# A nanobody against a RelE/ParE family toxin

The target is a type II toxin-antitoxin system RelE/ParE family toxin from Planctomycetia, possibly a single domain of it.

Target sequence: MFEYEWLEPILDKLTRIYVSLDVPSRDRMAGAVEGFNARLASEPLDVGESRVGGYRVAFVSVLMITFHVNLTTRRVRVTDVIRFGR

Starting nanobody, numbered sequentially along the chain: QVQLVESGGGLVQAGGSLRLSCAASGAISSILLMTWFRQAPGKEREFVAAVEMLVGKTTYLPSVKGRFTISRDNAKNTVYLQMSSLKPEDTAVYYCGGSTRRPARDEEDYDYWGQGTQVTVSS

The predicted pose of the binder on its target:
Amino acid sequence: MFEYEWLEPILDKLTRIYVSLDVPSRDRMAGAVEGFNARLASEPLDVGESRVGGYRVAFVSVLMITFHVNLTTRRVRVTDVIRFGR
Amino acid sequence: QVQLVESGGGLVQAGGSLRLSCAASGAISSILLMTWFRQAPGKEREFVAAVEMLVGKTTYLPSVKGRFTISRDNAKNTVYLQMSSLKPEDTAVYYCGGSTRRPARDEEDYDYWGQGTQVTVSS
Repeated sequence: MFEYEWLEPILDKLTRIYVSLDVPSRDRMAGAVEGFNARLASEPLDVGESRVGGYRVAFVSVLMITFHVNLTTRRVRVTDVIRFGR
Repeated sequence: QVQLVESGGGLVQAGGSLRLSCAASGAISSILLMTWFRQAPGKEREFVAAVEMLVGKTTYLPSVKGRFTISRDNAKNTVYLQMSSLKPEDTAVYYCGGSTRRPARDEEDYDYWGQGTQVTVSS
């Protein structure tokens, strides 16, 4: 299995997006993020689309999430998140 | 607007296990961090374990890491502290705190508190 981590500045960005949402939207995003993290822990190479250097990009709820998969250490680092779409 | 209710404390022999529960109700989507603290008689309140509600990241007091597990059940709006391999020095009143902010280090950073639940570990 893989260990995943949201870097602190990125968790701060996620928090700011979260608090900008109404309650039903917060619940949907929290559920989607929970599912995303579970997939990172189990099958990170099946999540999103690959980019150069071991990076991948996934669309999760209203989010675009960028993450890096290190196969040698079996670690996943979430390196960016932005609100995507409206 | 948020209420926190702890349960699951009790008397247990050294080496035993307990699971504490912190049930949340009200405007719980405002809670970003849920934390267990403990306070033994004559001592200051001590951080035990925390969970980031958005991403599930957990943090532990070093002396309990590997023995205690904090977890959450979002369907029940409940955070748990599974305590295993209990020692007499784990004897304390355990408090659940909820913060609308992150990070949250000091007990003053927490907006909501439960009443506490007593854990007593006998040798």

All structures and binding effects here are computed rather than measured, and they could be mistaken.

## CDR3 and the target's Glu8 and Asp12

Relative to the starting design, our first baseline, Arg102→Asn is predicted to bind far worse. The binder's Arg102, in CDR3, forms salt bridges with the target's helical Glu8 and Asp12 and lies against its Leu11 and Thr15. Arginine suits such a spot, with a charged tip for the acids and a long stem for the surface beside them. Asparagine is short and neutral, which may be why the mutant cannot be placed reliably on the target.

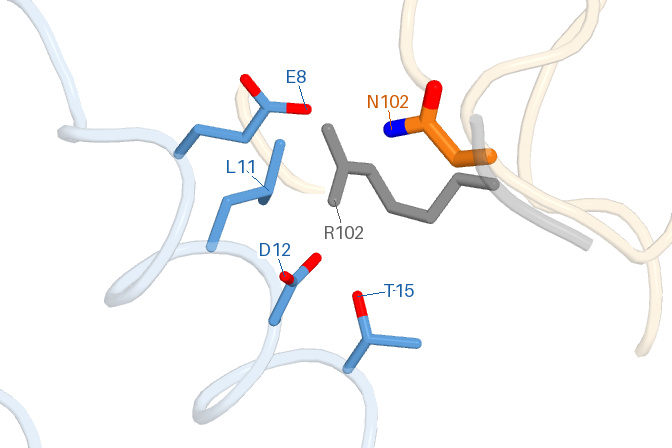
Arg102→Asn beside the target's Glu8, Leu11, Asp12 and Thr15, with the old side chain gray, the new one orange and target residues blue. In every panel, a dashed line is a polar contact in that particular model; the discussion ignores those that don't recur across predictions.

## Across the CDR loops

After Ser30→Gln/Val55→Pro, the binder is expected to bind much more loosely. Ser30 in CDR1 only grazes the target's Arg26, whereas Val55 in CDR2 makes a backbone hydrogen bond to the target's Tyr4 and nestles against its Trp6 and Leu11. No convincing complex emerges for the mutant. I suspect the proline, which constrains the backbone and removes its amide hydrogen, but the swaps are not tested apart.

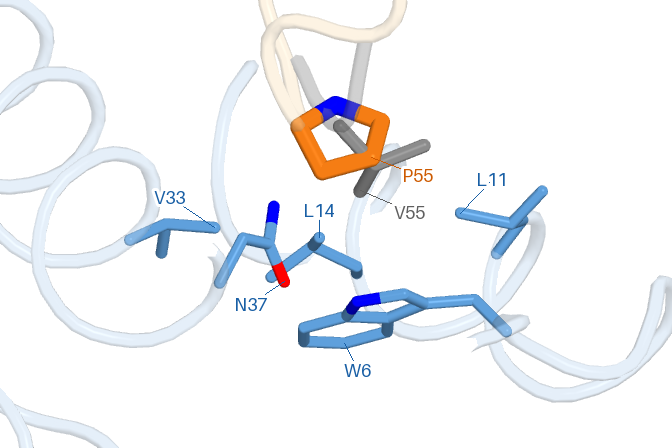
Val55→Pro among the target's Trp6, Leu11, Leu14, Val33 and Asn37.

The Ile28→Thr/Asp106→Arg mutant is predicted to bind the target better. Neither position, in CDR1 and CDR3 respectively, holds a steady contact with the target before or after, so the contacts do not explain the gain. An effect on loop shape or overall charge is conceivable. Both swaps enter the baseline.

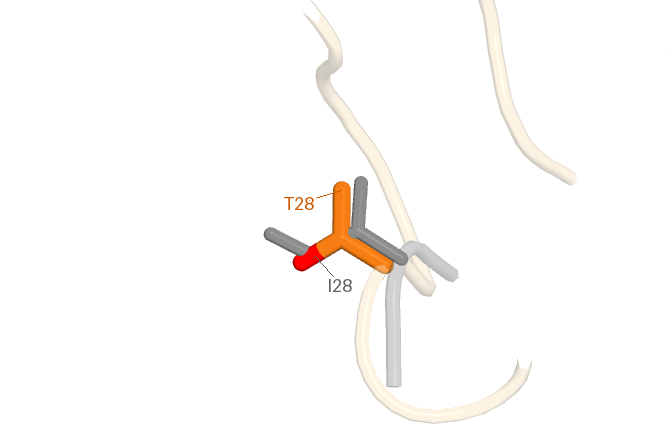
Ile28→Thr, with no target residue near enough to draw.

Here Arg102→Ile sharply lowers predicted binding, and the baseline stays as it is. Isoleucine might in principle cover the target's Leu11, but it has nothing to offer Glu8 and Asp12 in place of the salt bridges, and the mutant finds no dependable binding position. A hydrophobic side chain apparently serves no better than a small polar one.

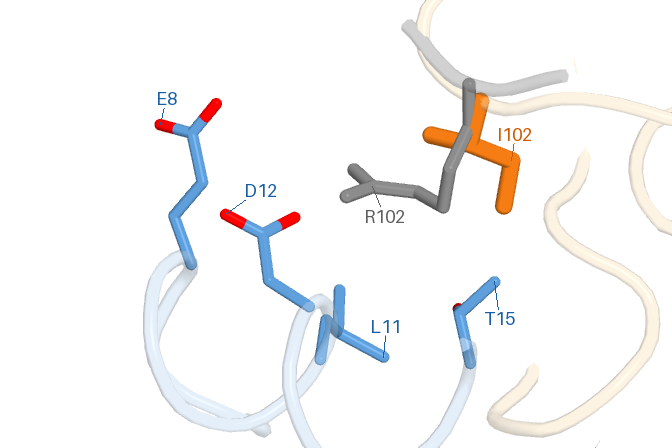
Arg102→Ile beside the target's Glu8, Leu11, Asp12 and Thr15.

## CDR2 between the target's strand and helix

With Glu52→Asn/Met53→Arg, the binder is expected to hold the target far more loosely. Glu52 rests against the target's Leu11, which the shorter asparagine only brushes. Arg53 gains a hydrogen bond to the target's Tyr18, where methionine had no lasting contact, but the binder's Arg102 comes away from the target's Thr15. The new bond seems not to make up for a poorer fit along the helix, and neither swap is kept.

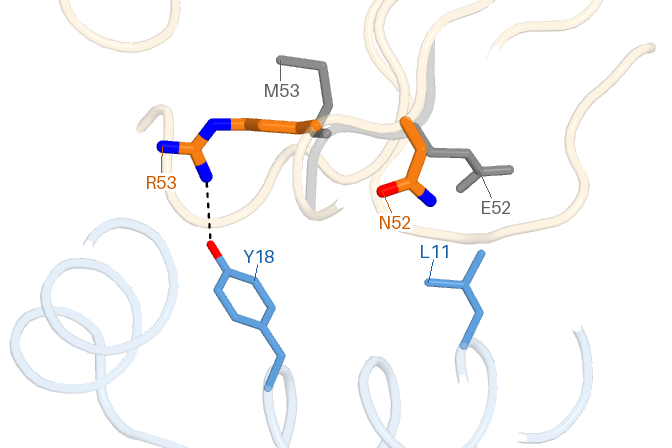
Glu52→Asn/Met53→Arg with the target's Leu11 and Tyr18.

As a result of Leu54→Ile/Val55→Ala, much of the predicted affinity is lost. Ile54 still meets the target's Leu14 and Tyr18, as leucine does. Ala55 keeps the target's Trp6 but gives up Leu11, and its backbone hydrogen bond goes to Asn37 instead of Tyr4. Elsewhere, the binder's Leu32 leaves the target's Thr15, and its Glu52 leaves Leu11. I read this as the loop settling differently around a smaller residue at 55 and altered branching at 54, and the pair is dropped.

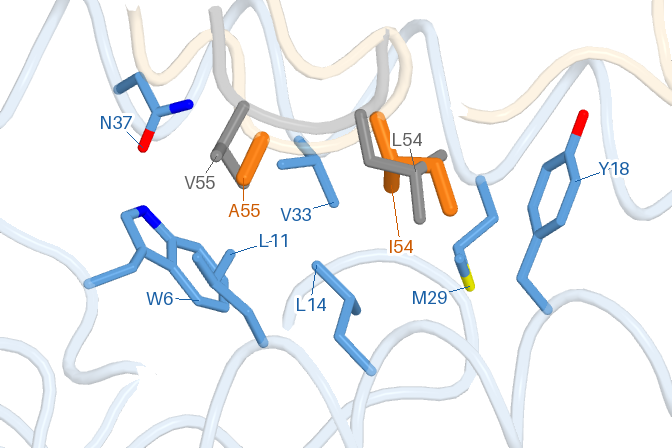
Leu54→Ile/Val55→Ala near the target's Trp6, Leu11, Leu14, Tyr18 and Asn37.

Relative to the baseline, Lys57→His is predicted to bind better. The CDR2 lysine forms a salt bridge with the target's Glu8. Histidine gives that up, lies along the target's strand residues Tyr4, Glu5 and Trp6, and hydrogen-bonds to the backbone of Trp6. A flat ring that can both pack and hydrogen-bond plausibly suits this strand better than a flexible charged chain, especially as the binder's Arg102 already pairs with Glu8. His57 is carried forward.

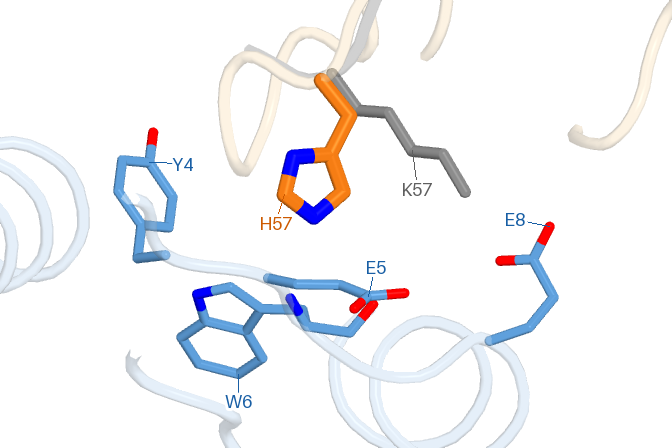
Lys57→His with the target's Tyr4, Glu5, Trp6 and Glu8.

After Leu54→Phe, the binder is expected to bind far more weakly. Leucine fits against the target's Leu14 and Tyr18, but with phenylalanine the complex is no longer modelled with any certainty. Both residues are hydrophobic, so shape is the likelier problem: the larger, rigid ring may not fit where leucine does. Leu54 stays.

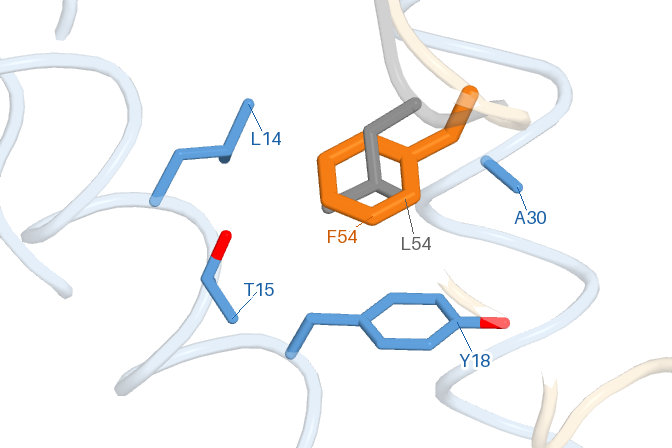
Leu54→Phe near the target's Leu14, Thr15, Tyr18 and Ala30.

## CDR1, CDR2 and the target's hydrophobic surface

The Ser29→Tyr/Val55→Ile mutant is predicted to bind the target worse. Locally, little looks amiss. Tyr29 in CDR1 keeps serine's backbone hydrogen bond to the target's Tyr18 and adds contact with its Val23, while Ile55 preserves valine's interactions with Tyr4, Trp6 and Leu11. However, the binder's Leu32 loses the target's Thr15, and His57 loses its contact with Tyr4. The extra bulk may nudge these neighbours out of place, though I cannot say which swap is responsible. Neither is retained.

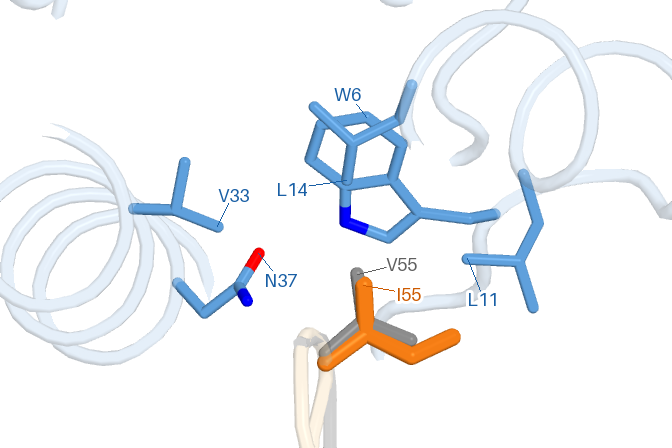
Val55→Ile among the target's Trp6, Leu11, Leu14, Val33 and Asn37.

Here Leu33→Val/Thr58→Gln raises predicted binding. These binder positions, in CDR1 and CDR2, do not steadily touch the target in either form, so direct contacts give no explanation. They follow Leu32 and His57 in the chain and might influence how those residues are presented. The pair joins the baseline, in which the binder's Leu54 also reaches the target's Thr15 and Ser29 leans on its Arg26.

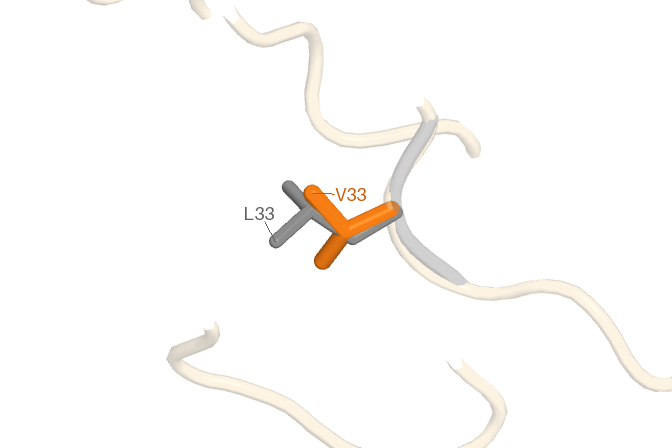
The binder's Leu33→Val swap, with no target residue close enough to show.

With Glu52→Asn on its own, the binder is expected to hold the target much more loosely. Glutamate's contact with the target's Leu11 gives way to a complex with no well-defined arrangement. This swap can therefore do the damage without the Arg53 that accompanied it earlier. So modest a contact hardly explains the size of the loss, and the glutamate may also support the binder's own loops. It stays in the baseline.

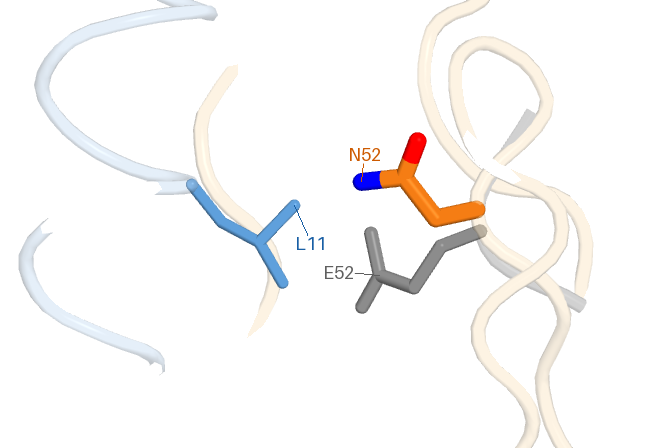
Glu52→Asn next to the target's Leu11.

As a result of Ser29→Tyr/Leu54→Asn, predicted affinity falls steeply. In the baseline, Ser29 engages the target's Tyr18 and Arg26, and Leu54 covers its Leu14, Thr15 and Tyr18. The mutant has no trustworthy placement. Since Tyr29 allowed a defined complex earlier, I lean toward blaming the polar amide at 54, on a largely hydrophobic patch, but this pair cannot settle that. Both are discarded.

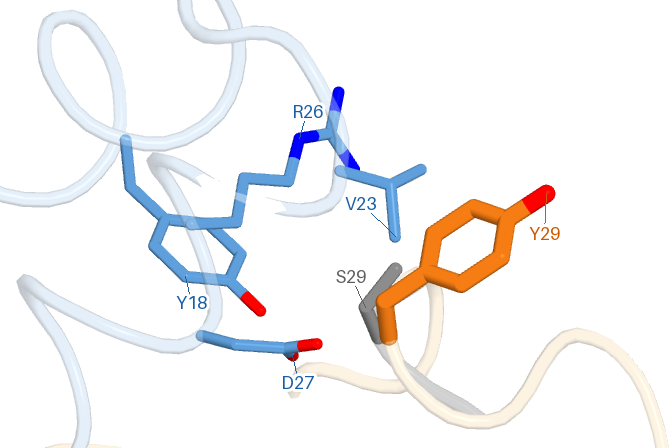
Ser29→Tyr, laid onto the earlier design's pose, near the target's Tyr18, Val23, Arg26 and Asp27.

## Around the target's Leu11

Relative to the baseline, Glu52→Leu/Arg102→Ile is predicted to bind far worse. Both original residues touch the target's Leu11, so hydrophobic replacements might look reasonable. But the salt bridges to the target's Glu8 and Asp12 become impossible, and no clear binding mode is found. Ile102 alone already brought a large predicted loss, so we learn little about Leu52, and the baseline is unchanged.

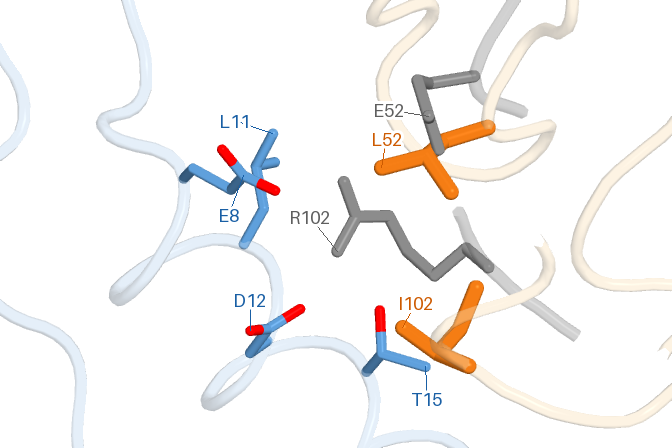
Glu52→Leu/Arg102→Ile with the target's Glu8, Leu11, Asp12 and Thr15.

After Arg102→Asn, now made in the current baseline, the binder is again expected to bind much more loosely. This time there is a complex to inspect. Asn102 has no salt bridges and only skims the target's Leu11 and Thr15. The binder's Ser29 picks up a backbone hydrogen bond to the target's Arg26, while His57 loses contact with its Glu5. The swaps accumulated elsewhere do not appear to replace arginine's charge and reach, so Arg102 remains.

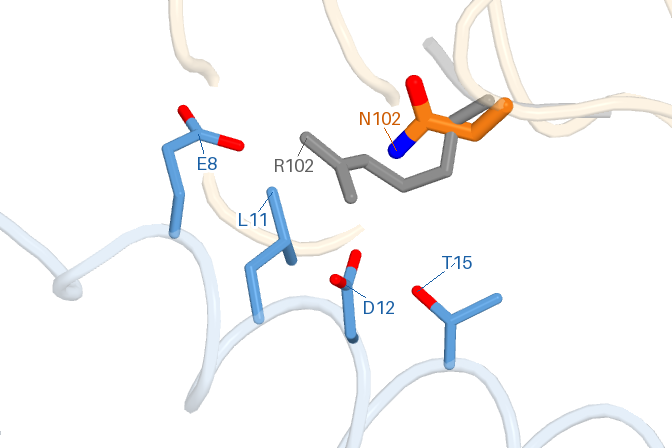
Arg102→Asn near the target's Glu8, Leu11, Asp12 and Thr15.

The Ser29→Gly/Val55→Ile mutant is predicted to bind the target far worse. Gly29 makes a backbone hydrogen bond to the target's Arg26 but loses serine's bond to Tyr18 and its packing against Arg26. Ile55 still touches the target's Trp6 and Leu11, without the backbone bond to Tyr4. The binder's Glu52, Leu54 and His57 also lose the target's Leu11, Thr15 and Glu5, respectively. A more flexible CDR1, a crowded CDR2 or both could account for such widespread slippage, and neither swap is adopted.

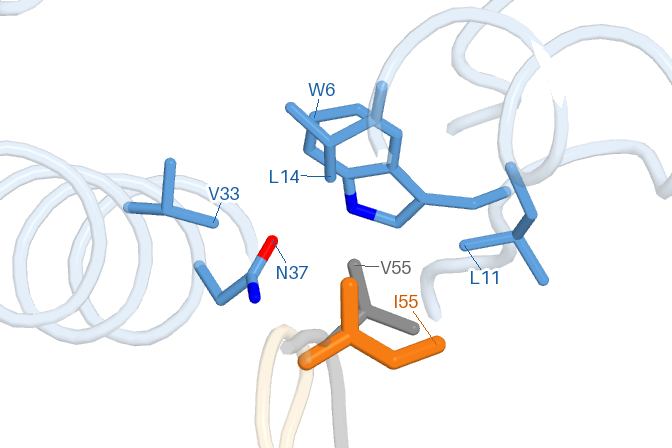
Val55→Ile with the target's Trp6, Leu11, Leu14, Val33 and Asn37.

Here Glu52→Asn/Arg102→Gly greatly lowers predicted binding. Glycine leaves no side chain to pair with the target's Glu8 and Asp12 or to cover Leu11 and Thr15, and asparagine shortens the other residue touching Leu11. The mutant does not settle convincingly on the target. Asn52 is costly by itself, so glycine's share is unknown, and both are set aside.

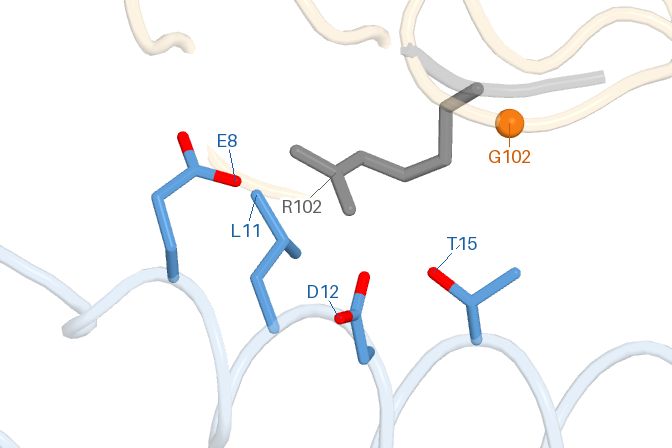
Arg102→Gly, laid onto the earlier design's pose, beside the target's Glu8, Leu11, Asp12 and Thr15.

## The whole interface

The best design overall carries Ile28→Thr/Leu33→Val/Lys57→His/Thr58→Gln/Asp106→Arg. It is predicted to bind far better than the starting nanobody, and its interface is modelled with confidence.

Final sequence: QVQLVESGGGLVQAGGSLRLSCAASGATSSILVMTWFRQAPGKEREFVAAVEMLVGHQTYLPSVKGRFTISRDNAKNTVYLQMSSLKPEDTAVYYCGGSTRRPARREEDYDYWGQGTQVTVSS

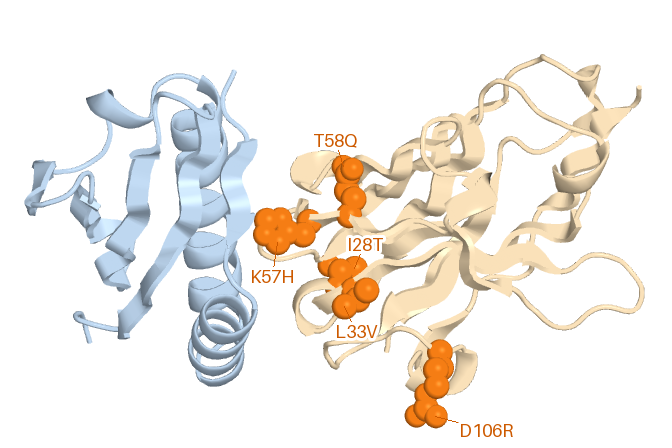
The final complex, with the target pale blue, the binder pale orange and side chains that differ from the start as orange spheres.

The predictions favor a long, positively charged side chain at binder position 102, pairing with the target's Glu8 and Asp12 while covering Leu11 and Thr15. In CDR2 they favor closely fitted aliphatic residues: Leu54 against the target's Leu14, Thr15 and Tyr18, and Val55 against Trp6 and Leu11, with its backbone bonded to Tyr4. Glutamate is preferred at 52, and histidine over lysine at 57, where the ring lies along the target's strand.

Around this core, the binder's Ser29 engages the target's Tyr18 and Arg26, Leu32 meets Thr15 and Tyr18, and framework Asn74 hydrogen-bonds to Glu34. Leu32 and Asn74 are never varied, so their importance is untested. Thr28 with Arg106, and Val33 with Gln58, are favored as pairs despite making no steady contact.

The predictions argue against losing the arginine at 102, putting asparagine at 52 or placing phenylalanine at 54. Changes at 29 and 55 also warrant caution, although they appear only in combinations. Above all, a new contact deserves little trust when it comes with the loss of established ones along the target's helix and strand.